The target was a bacterial nucleotidyltransferase: MNKEFYSLDEKERKRIIDEIRKILQEEENIIFAYLYGSFLNALSFRDIDIGIYLNKIDEKNIEELELKMIKEISKKINLPFEIIDLRVLNYAKNSFLNNIFRTGLLLFTRDEKFLTDLIETTSLEAISNEYISYLSLKELLP

The starting antibody Fv, numbered sequentially along each chain: VH: QVQLVQSGAEVKKPGASVKVSCKAFGYSSLLDYIHWVRQAPGQGLEWVGWITFSPALTNYAQKFQGRVTMTRDTSISTAYMELSRLRSDDTAVYYCARLNQTLYAFDIWGQGTMVTVSS VL: DIQMTQSPSSVSASVGDRVTIACRASESVGNYLNWYQQRPGKAPQLLIYAASKLHSGVPSRFSGSGSGTDFTLTINSLQPEDFATYYCQQQDFFDSTFGGGTKLEIK

The two are predicted to dock like this:
């Protein structure tokens, strides 16, 4: 199946984002959620990228939760479920998390301190990687 | 402890611009949606728009689209609202408030900035 | 756009009275409805969020009820510090709309 580019006006995008936020915010196991990717800023998009961070991790329940949320969102916004890219962030790589925190739209959080601490930790790890790269480069120069 | 502190009162002539600042103290502004709300003398509250700190995203009420510009400086935890082509009916107290992402309500308000537009 | 209508626009009452203030949305807002108190010369302060939940430090004589389009703020046994203007607010993700306000005056 070929993914199509979609084009929606600003008002409809805003309505869709608010509907997504409402659905996700009713799920108590989600501590915070972000919207990111092309849906946020582009004139057209292929998918709607959503990141969720869970309080309790149970691998079997993760897939059920993801499918439940995708189904509810698809039905509510009246768009195919295939365009909804919902991802659990609990195990995401540092570079991926850092990008979401820098460029994404925070939909809600149940715990501001936890999220702020996570953003800081993620940023510090990125800085450490850059410093190690800097030290390696400095050793090559006279 | 936690607060938003706004710049002082301004007196402007019609056609001028005003820039009001809103600085966060005692908490991390990183997650903030800073909303701006104005109140004309003896009148109710009127929403102007919001800006986020990271990234800098804005959303303006249609009434102010084209006349309002919101900016921020993350290094000093400060948001700004600039209103151009001022008219006498822009005379109001301008408040900033943060949207609490857990409560989904404005839990911290600035003290307000009186902007007076008169000939 | 959602319109918020508050009633009454003003009310006179005495210390100890019970007062009810109404707020109506032009379309359903679920429970995304907040109440604020504004004392003269001061910034508004959050009283109630999510239609019925009291903000930290708000006295229990304040209560909110309703969902969808019809909401009420009730103040039981008015105190001298309760004479202020009260605003309802609908807050969706992007936009915010305030009611016209209700001024509560001492009789």
């Amino acid at each position: 199946m070929n993914k199509e580019f979609y084009s929606l006006d600003e008002k409809e995008r805003k309505r869709i984002i608010d509907e997504i936020r409402k659905i996700l915010q009713e799920e108590e196991n989600i501590i915070f959620a972000y919207l990111y990717g092309s849906f946020l800023n582009a004139l057209s998009f292929r998918d709607i990228d959503i990141g969720i961070y869970l309080n309790k991790i149970d691998e079997k329940n993760i897939e059920e939760l993801e499918l439940k949320m995708i189904k509810e969102i698809s039905k509510k916004i009246n768009l195919p479920f295939e365009i909804i890219d919902l991802r659990v962030l609990n195990y995401a790589k540092n570079s991926f998390l850092n990008n979401i925190f820098r460029t994404g739209l925070l939909l809600f959080t149940r715990d501001e301190k936890f999220l702020t601490d996570l953003i800081e930790t993620t940023s510090l790890e990125a800085i450490s990687n850059e410093y190690i790269s800097y030290l390696s480069l400095k050793e090559l120069l006279p | 402890q936690v607060q938003l502190v706004q710049s002082g009162a301004e007196v402007k002539k019609p056609g001028a611009s005003v820039k009001v600042s809103c600085k966060a103290f005692g908490y991390s502004s990183l997650l903030d949606y800073i909303h701006w709300v104005r109140q004309a003398p003896g009148q109710g509250l009127e929403w102007v728009g919001w800006i986020t700190f990271s990234p800098a995203l804005t959303n303006y009420a249609q009434k102010f689209q084209g006349r309002v510009t919101m900016t921020r400086d993350t290094s000093i935890s400060t948001a700004y609202m600039e209103l151009s082509r001022l008219r006498s009916d822009d005379t109001a107290v301008y408040y900033c408030a943060r949207l609490n992402q857990t409560l989904y309500a404005f839990d911290i308000w600035g003290q307000g900035t009186m902007v007076t537009v008169s000939s | 756009d959602i319109q918020m209508t508050q009633s009454p626009s003003s009310v006179s009452a005495s210390v100890g009275d019970r007062v009810t203030i109404a707020c109506r949305a032009s379309e359903s807002v679920g429970n995304y409805l907040n109440w604020y108190q504004q004392r003269p010369g001061k910034a508004p302060q959050l009283l109630i969020y999510a239609a019925s939940k009291l903000h930290s430090g708000v006295p229990s004589r304040f209560s909110g009820s309703g969902s969808g389009t019809d909401f009420t703020l009730t103040i039981n046994s008015l105190q001298p510090e309760d004479f202020a203007t009260y605003y309802c607010q609908q807050q969706d993700f992007f936009d915010s709309t305030f009611g016209g306000g209700t001024k509560l005056e001492i009789k």

All structures and binding effects here were computed, and none has been checked by experiment.

The first candidate combined VH Leu31Ile with VL Phe94Trp. The leucine had rested against the target's Leu106, Glu112 and Leu115, and the phenylalanine against its Lys14 and Ile17. Predicted affinity rose, and this became the template, the design on which further substitutions were made. Isoleucine kept the same partners, while tryptophan also reached target Leu105 and hydrogen-bonded to the Lys14 backbone. Its larger ring and NH donor may have helped, though neither substitution was tested alone.

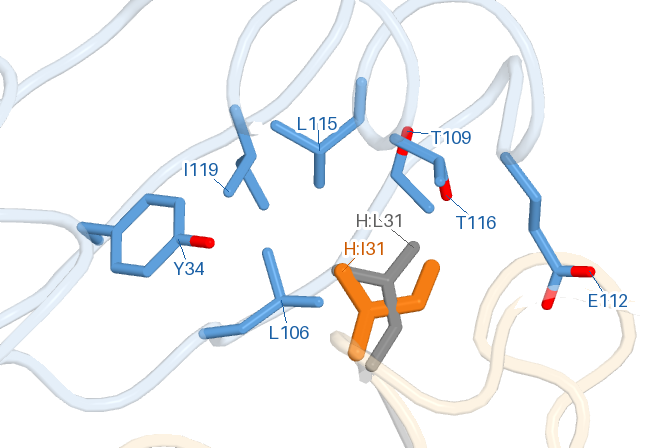
VH Leu31Ile, with the old side chain in gray, the new in orange, and target residues including Leu106, Glu112 and Leu115 in blue. In every panel, a dashed line is a polar contact in that particular model; only those that persist from model to model count as bonds in the text.

Next came VH Pro55Ser and VL Phe93Leu. Proline had touched target Arg102 and Thr103, while phenylalanine lay against Ile17, Asp18, Leu105 and Leu107. The pair was predicted to strengthen binding and was carried forward. Serine hydrogen-bonded to the backbone of target Gly104. Leucine settled against target Ile17, Asp18 and Arg21, preserving a bond from its own backbone to Asp18. Either the added bond or a better hydrophobic fit could have been responsible.

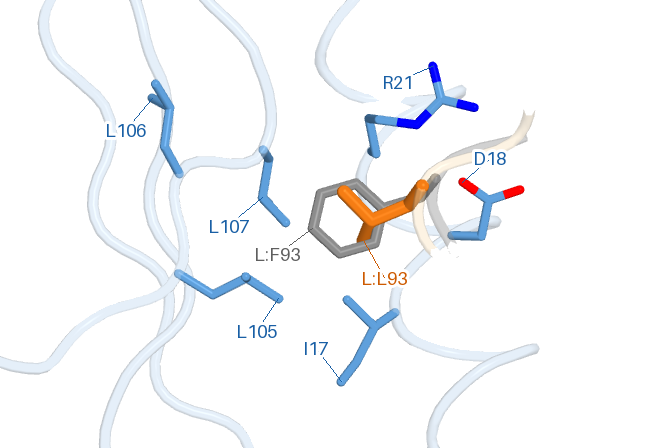
VL Phe93Leu among target Ile17, Asp18, Arg21 and Leu107.

VH Ser55Tyr and VL Tyr32Leu replaced that serine and a tyrosine lying along target Arg21 and Lys22. The modelled interaction got weaker, so the template stayed. The new tyrosine met target Arg102 and Thr103 without bonding to Gly104, and the leucine only grazed Arg21 and Lys22. A looser hold on that basic patch was one plausible cause.

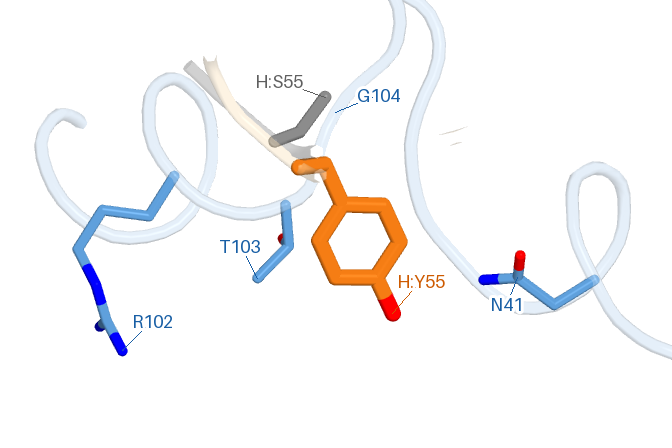
VH Ser55Tyr beside target Arg102, Thr103 and Gly104.

VL Asp92Lys and VL Leu93Pro altered neighboring residues. The aspartate had sat near the similarly charged target Asp18, to which the leucine's backbone was bonded. Predicted affinity fell sharply, and both were dropped. The complex could not be modelled reliably, leaving the new contacts unknown. Proline lacks a backbone NH and could have disrupted the bond or the loop, but the lysine may also have contributed.

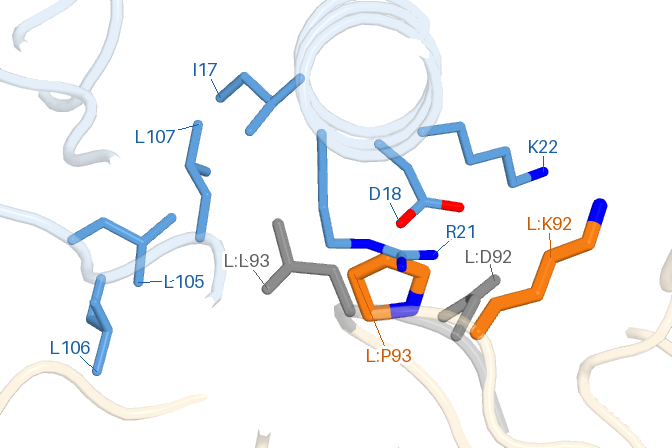
VL Asp92Lys and VL Leu93Pro laid onto the template's pose, near target Ile17, Asp18 and Arg21.

VL Tyr32Glu, on its own, exchanged the ring beside target Arg21 and Lys22 for an acid. This candidate was predicted to bind better and became the template. Glutamate formed a salt bridge with Arg21, which apparently outweighed both the lost ring contacts and the nearby negative charge of target Asp18.

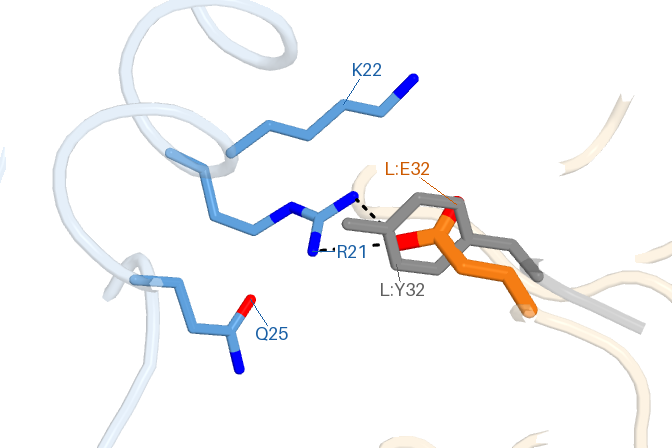
VL Tyr32Glu with target Arg21, Lys22 and Gln25.

VH Gln101His was then paired with VL Glu32Tyr, which put tyrosine back opposite target Arg21. The glutamine had touched target Leu106 and bonded through its backbone to Thr109 and Glu112. Together they were predicted to impair binding, and neither was kept. Histidine lost the Glu112 bond, while tyrosine offered Arg21 a hydrogen bond in place of the salt bridge, probably a poorer match for that charge.

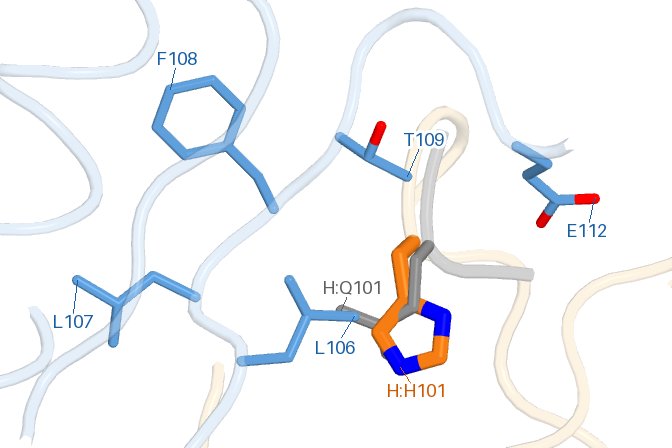
VH Gln101His near target Leu106, Thr109 and Glu112.

VH Ser28Gly and VH Ser55Lys replaced serines that met the target at Thr116 and at Thr103 and Gly104, respectively. The modelled interaction became much weaker, and the template was retained. Glycine scarcely reached Thr116, although lysine kept the Gly104 bond. Elsewhere, VH Tyr33 and VH Leu57 lost contact with target Leu105, and VH Gln101 lost its bond to target Thr109. Added flexibility or a long charged side chain may have disturbed the surrounding loops.

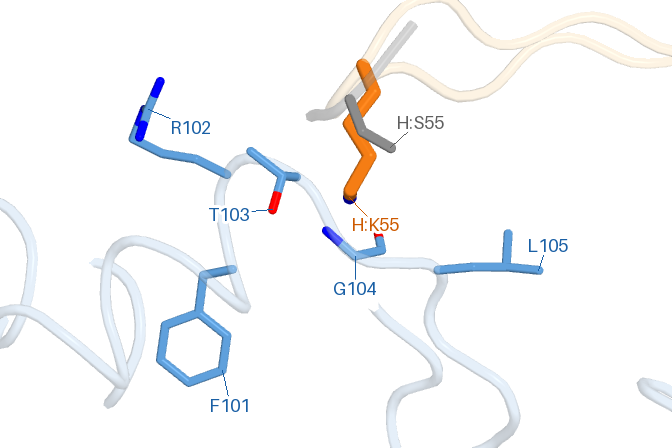
VH Ser55Lys alongside target Thr103, Gly104 and Leu105.

VH Tyr104Arg changed a residue that leaned on target Arg21 and hydrogen-bonded to the Leu107 backbone. Predicted affinity fell, so tyrosine stayed. Arginine bonded to the backbones of target Leu106 and Leu107 but brought a positive charge close to Arg21. Repulsion may explain why the antibody shifted, costing VH Tyr33 its contacts with target Leu105 and Leu106.

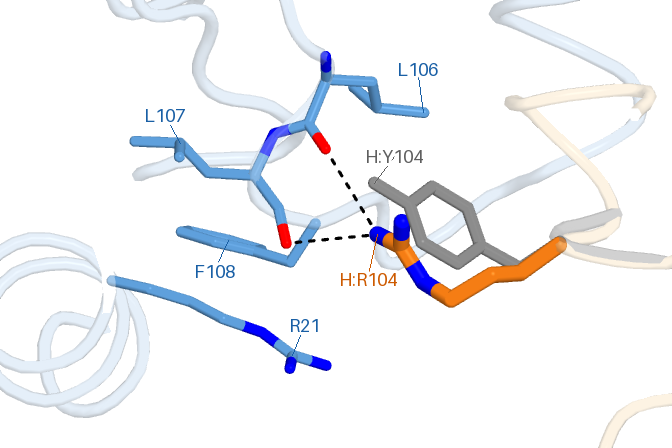
VH Tyr104Arg near target Arg21, Leu106 and Leu107, with the template laid onto the new pose.

VH Tyr104His put a smaller ring at the same spot by target Arg21 and Leu107. It was predicted to bind far worse and was set aside. The antibody shifted again, with histidine touching target Leu105 instead and VH Gln101 losing its bond to target Thr109. Histidine was probably too short to span tyrosine's partners.

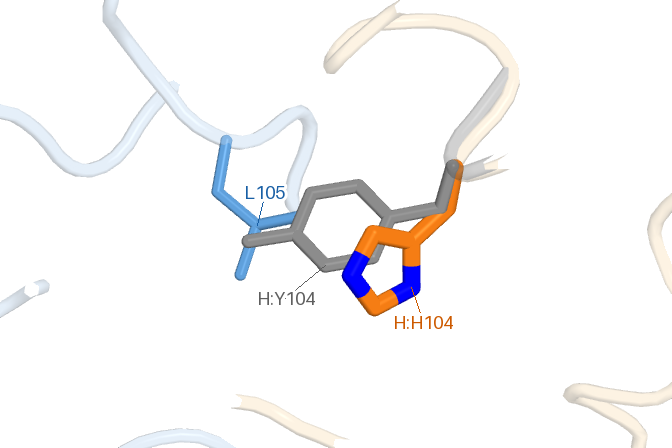
VH Tyr104His and target Leu105, with the template laid onto the new pose.

VL Leu93Asn placed a polar group of similar size where leucine had nestled against target Ile17, Asp18 and Leu107. Predicted affinity fell steeply, and leucine remained. Asparagine kept the backbone bond to Asp18 and added a hydrogen bond to target Arg21, but gave up Ile17 and Leu107. The extra bond seemed a poor trade for covering those hydrophobic side chains.

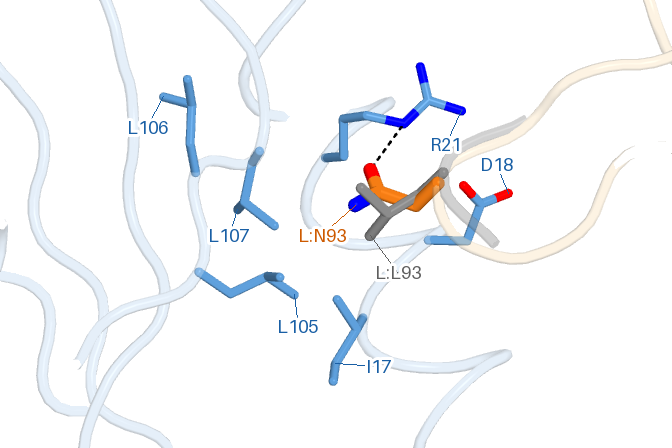
VL Leu93Asn among target Ile17, Asp18, Arg21 and Leu107.

VH Gln101His was also tried alone, at the position facing target Leu106, Thr109 and Glu112. Predicted binding was essentially unchanged, and the template kept glutamine. Histidine preserved all these contacts, probably because the hydrogen bonds came from the backbone. This pointed to VL Glu32Tyr as the costly half of the earlier pair.

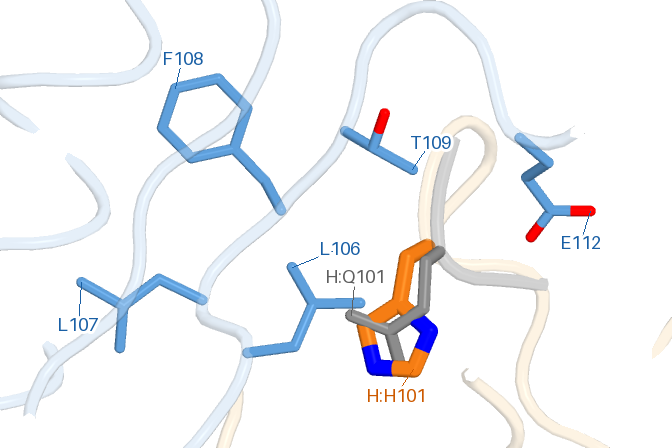
VH Gln101His facing target Leu106, Thr109 and Glu112.

VH Ser55Pro restored the starting residue where serine touched target Thr103 and bonded to Gly104. The modelled interaction stayed about as strong, and serine was retained. Proline lost the bond but regained contact with target Arg102. The bond therefore looked dispensable, suggesting that VL Phe93Leu had supplied most of the second candidate's gain.

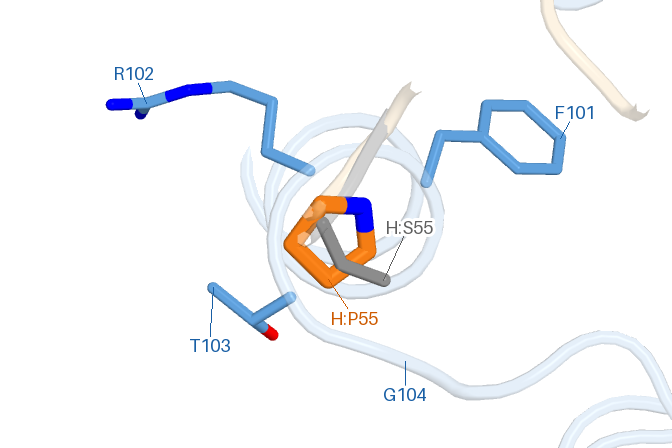
VH Ser55Pro beside target Arg102, Thr103 and Gly104.

VH Tyr104Trp and VL Leu93Met replaced the tyrosine spanning target Arg21 and Leu107 and the leucine against Ile17, Asp18 and Leu107. The pair was predicted to weaken binding greatly and was discarded. Tryptophan still touched Arg21 but made no bond to Leu107. Methionine reached more of the target yet lost the backbone bond to Asp18, and the bond between VH Gln101 and target Thr109 also disappeared. Broader contact apparently could not replace these bonds, though the blame could not be divided.

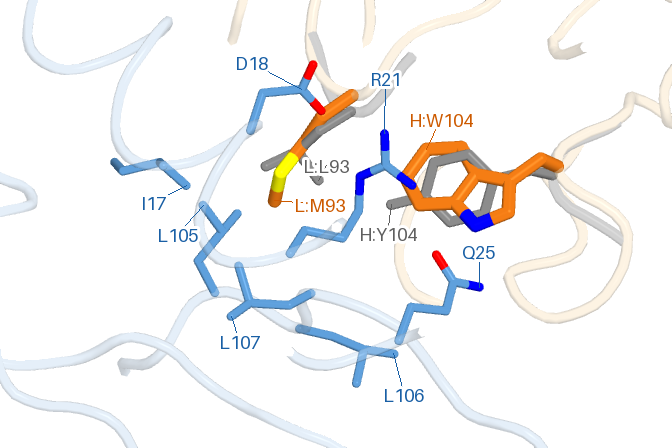
VL Leu93Met and VH Tyr104Trp with target Ile17, Asp18, Arg21 and Leu107.

VH Ser54Asn and VH Leu57His changed a serine bonded to the backbone of target Phe101 and a leucine resting on target Leu105. Predicted affinity hardly moved, leaving the template in place. Both new residues took over the old contacts, which probably explained the tolerance. Histidine added a bond to the backbone of target Thr103 without evident benefit.

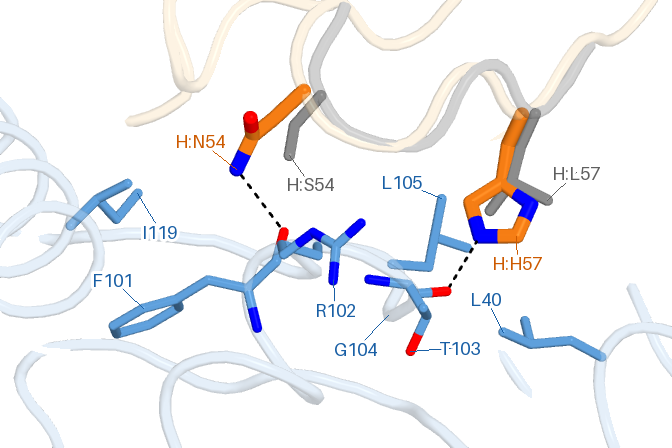
VH Ser54Asn and VH Leu57His near target Phe101, Thr103 and Leu105.

VH Arg98Ile and VL Trp94Asp replaced the salt-bridge partner of target Glu112 and the ring covering target Lys14, Ile17 and Leu105. This candidate was predicted to bind much worse and was not adopted. No dependable model of the complex emerged. Removing a charge pair and putting an acid against a largely hydrophobic patch could each have hurt.

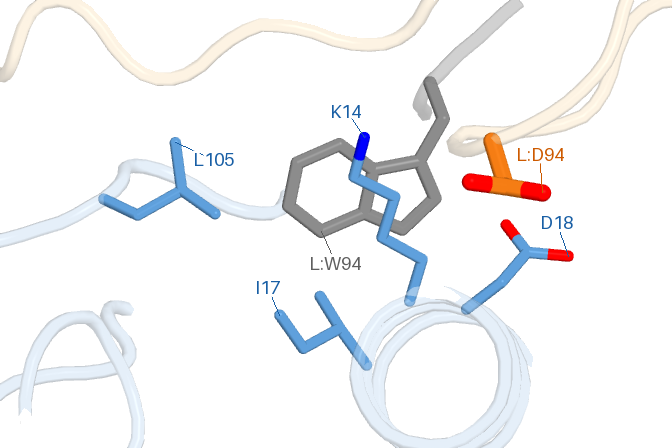
VL Trp94Asp with target Lys14, Ile17, Asp18 and Leu105.

The best design overall was the fifth candidate, carrying VH Leu31Ile and Pro55Ser with VL Tyr32Glu, Phe93Leu and Phe94Trp. It was predicted to bind far better than the start.

Its sequence: VH: QVQLVQSGAEVKKPGASVKVSCKAFGYSSLIDYIHWVRQAPGQGLEWVGWITFSSALTNYAQKFQGRVTMTRDTSISTAYMELSRLRSDDTAVYYCARLNQTLYAFDIWGQGTMVTVSS VL: DIQMTQSPSSVSASVGDRVTIACRASESVGNELNWYQQRPGKAPQLLIYAASKLHSGVPSRFSGSGSGTDFTLTINSLQPEDFATYYCQQQDLWDSTFGGGTKLEIK

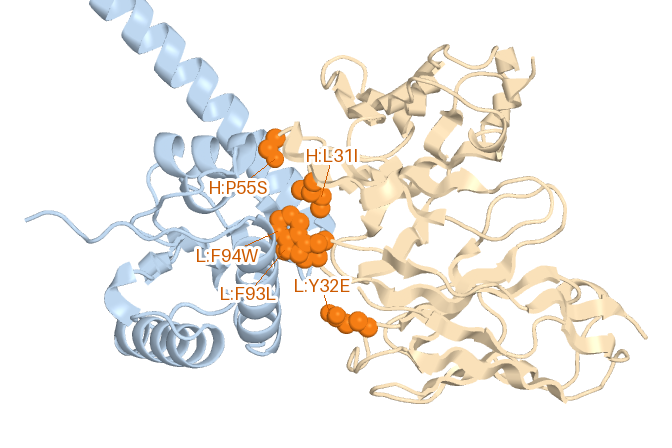
The final complex, with the target in pale blue, the antibody in pale orange, and side chains that differ from the start as orange spheres.

Against this target, the predictions favored a binder that covered the hydrophobic surface around Ile17 and Leu105 to Leu107 while hydrogen-bonding to the exposed backbone of that strand. Single substitutions gave the clearest support to leucine at VL 93 for hydrophobic fit, tyrosine at VH 104 to span target Arg21 and Leu107, and glutamate at VL 32 to pair with Arg21. Tryptophan at VL 94, isoleucine at VH 31 and arginine at VH 98 also appeared suitable, but were tested only in pairs. VH Tyr33 and the backbone of VH 101 held the strand, and their contacts often slipped in candidates predicted to bind worse.

The models tolerated histidine at VH 101, proline at VH 55, and the paired changes at VH 54 and VH 57. They argued against a positive charge or a shorter ring at VH 104, a polar side chain at VL 93 and, less certainly, proline there or long, bulky residues at VH 55.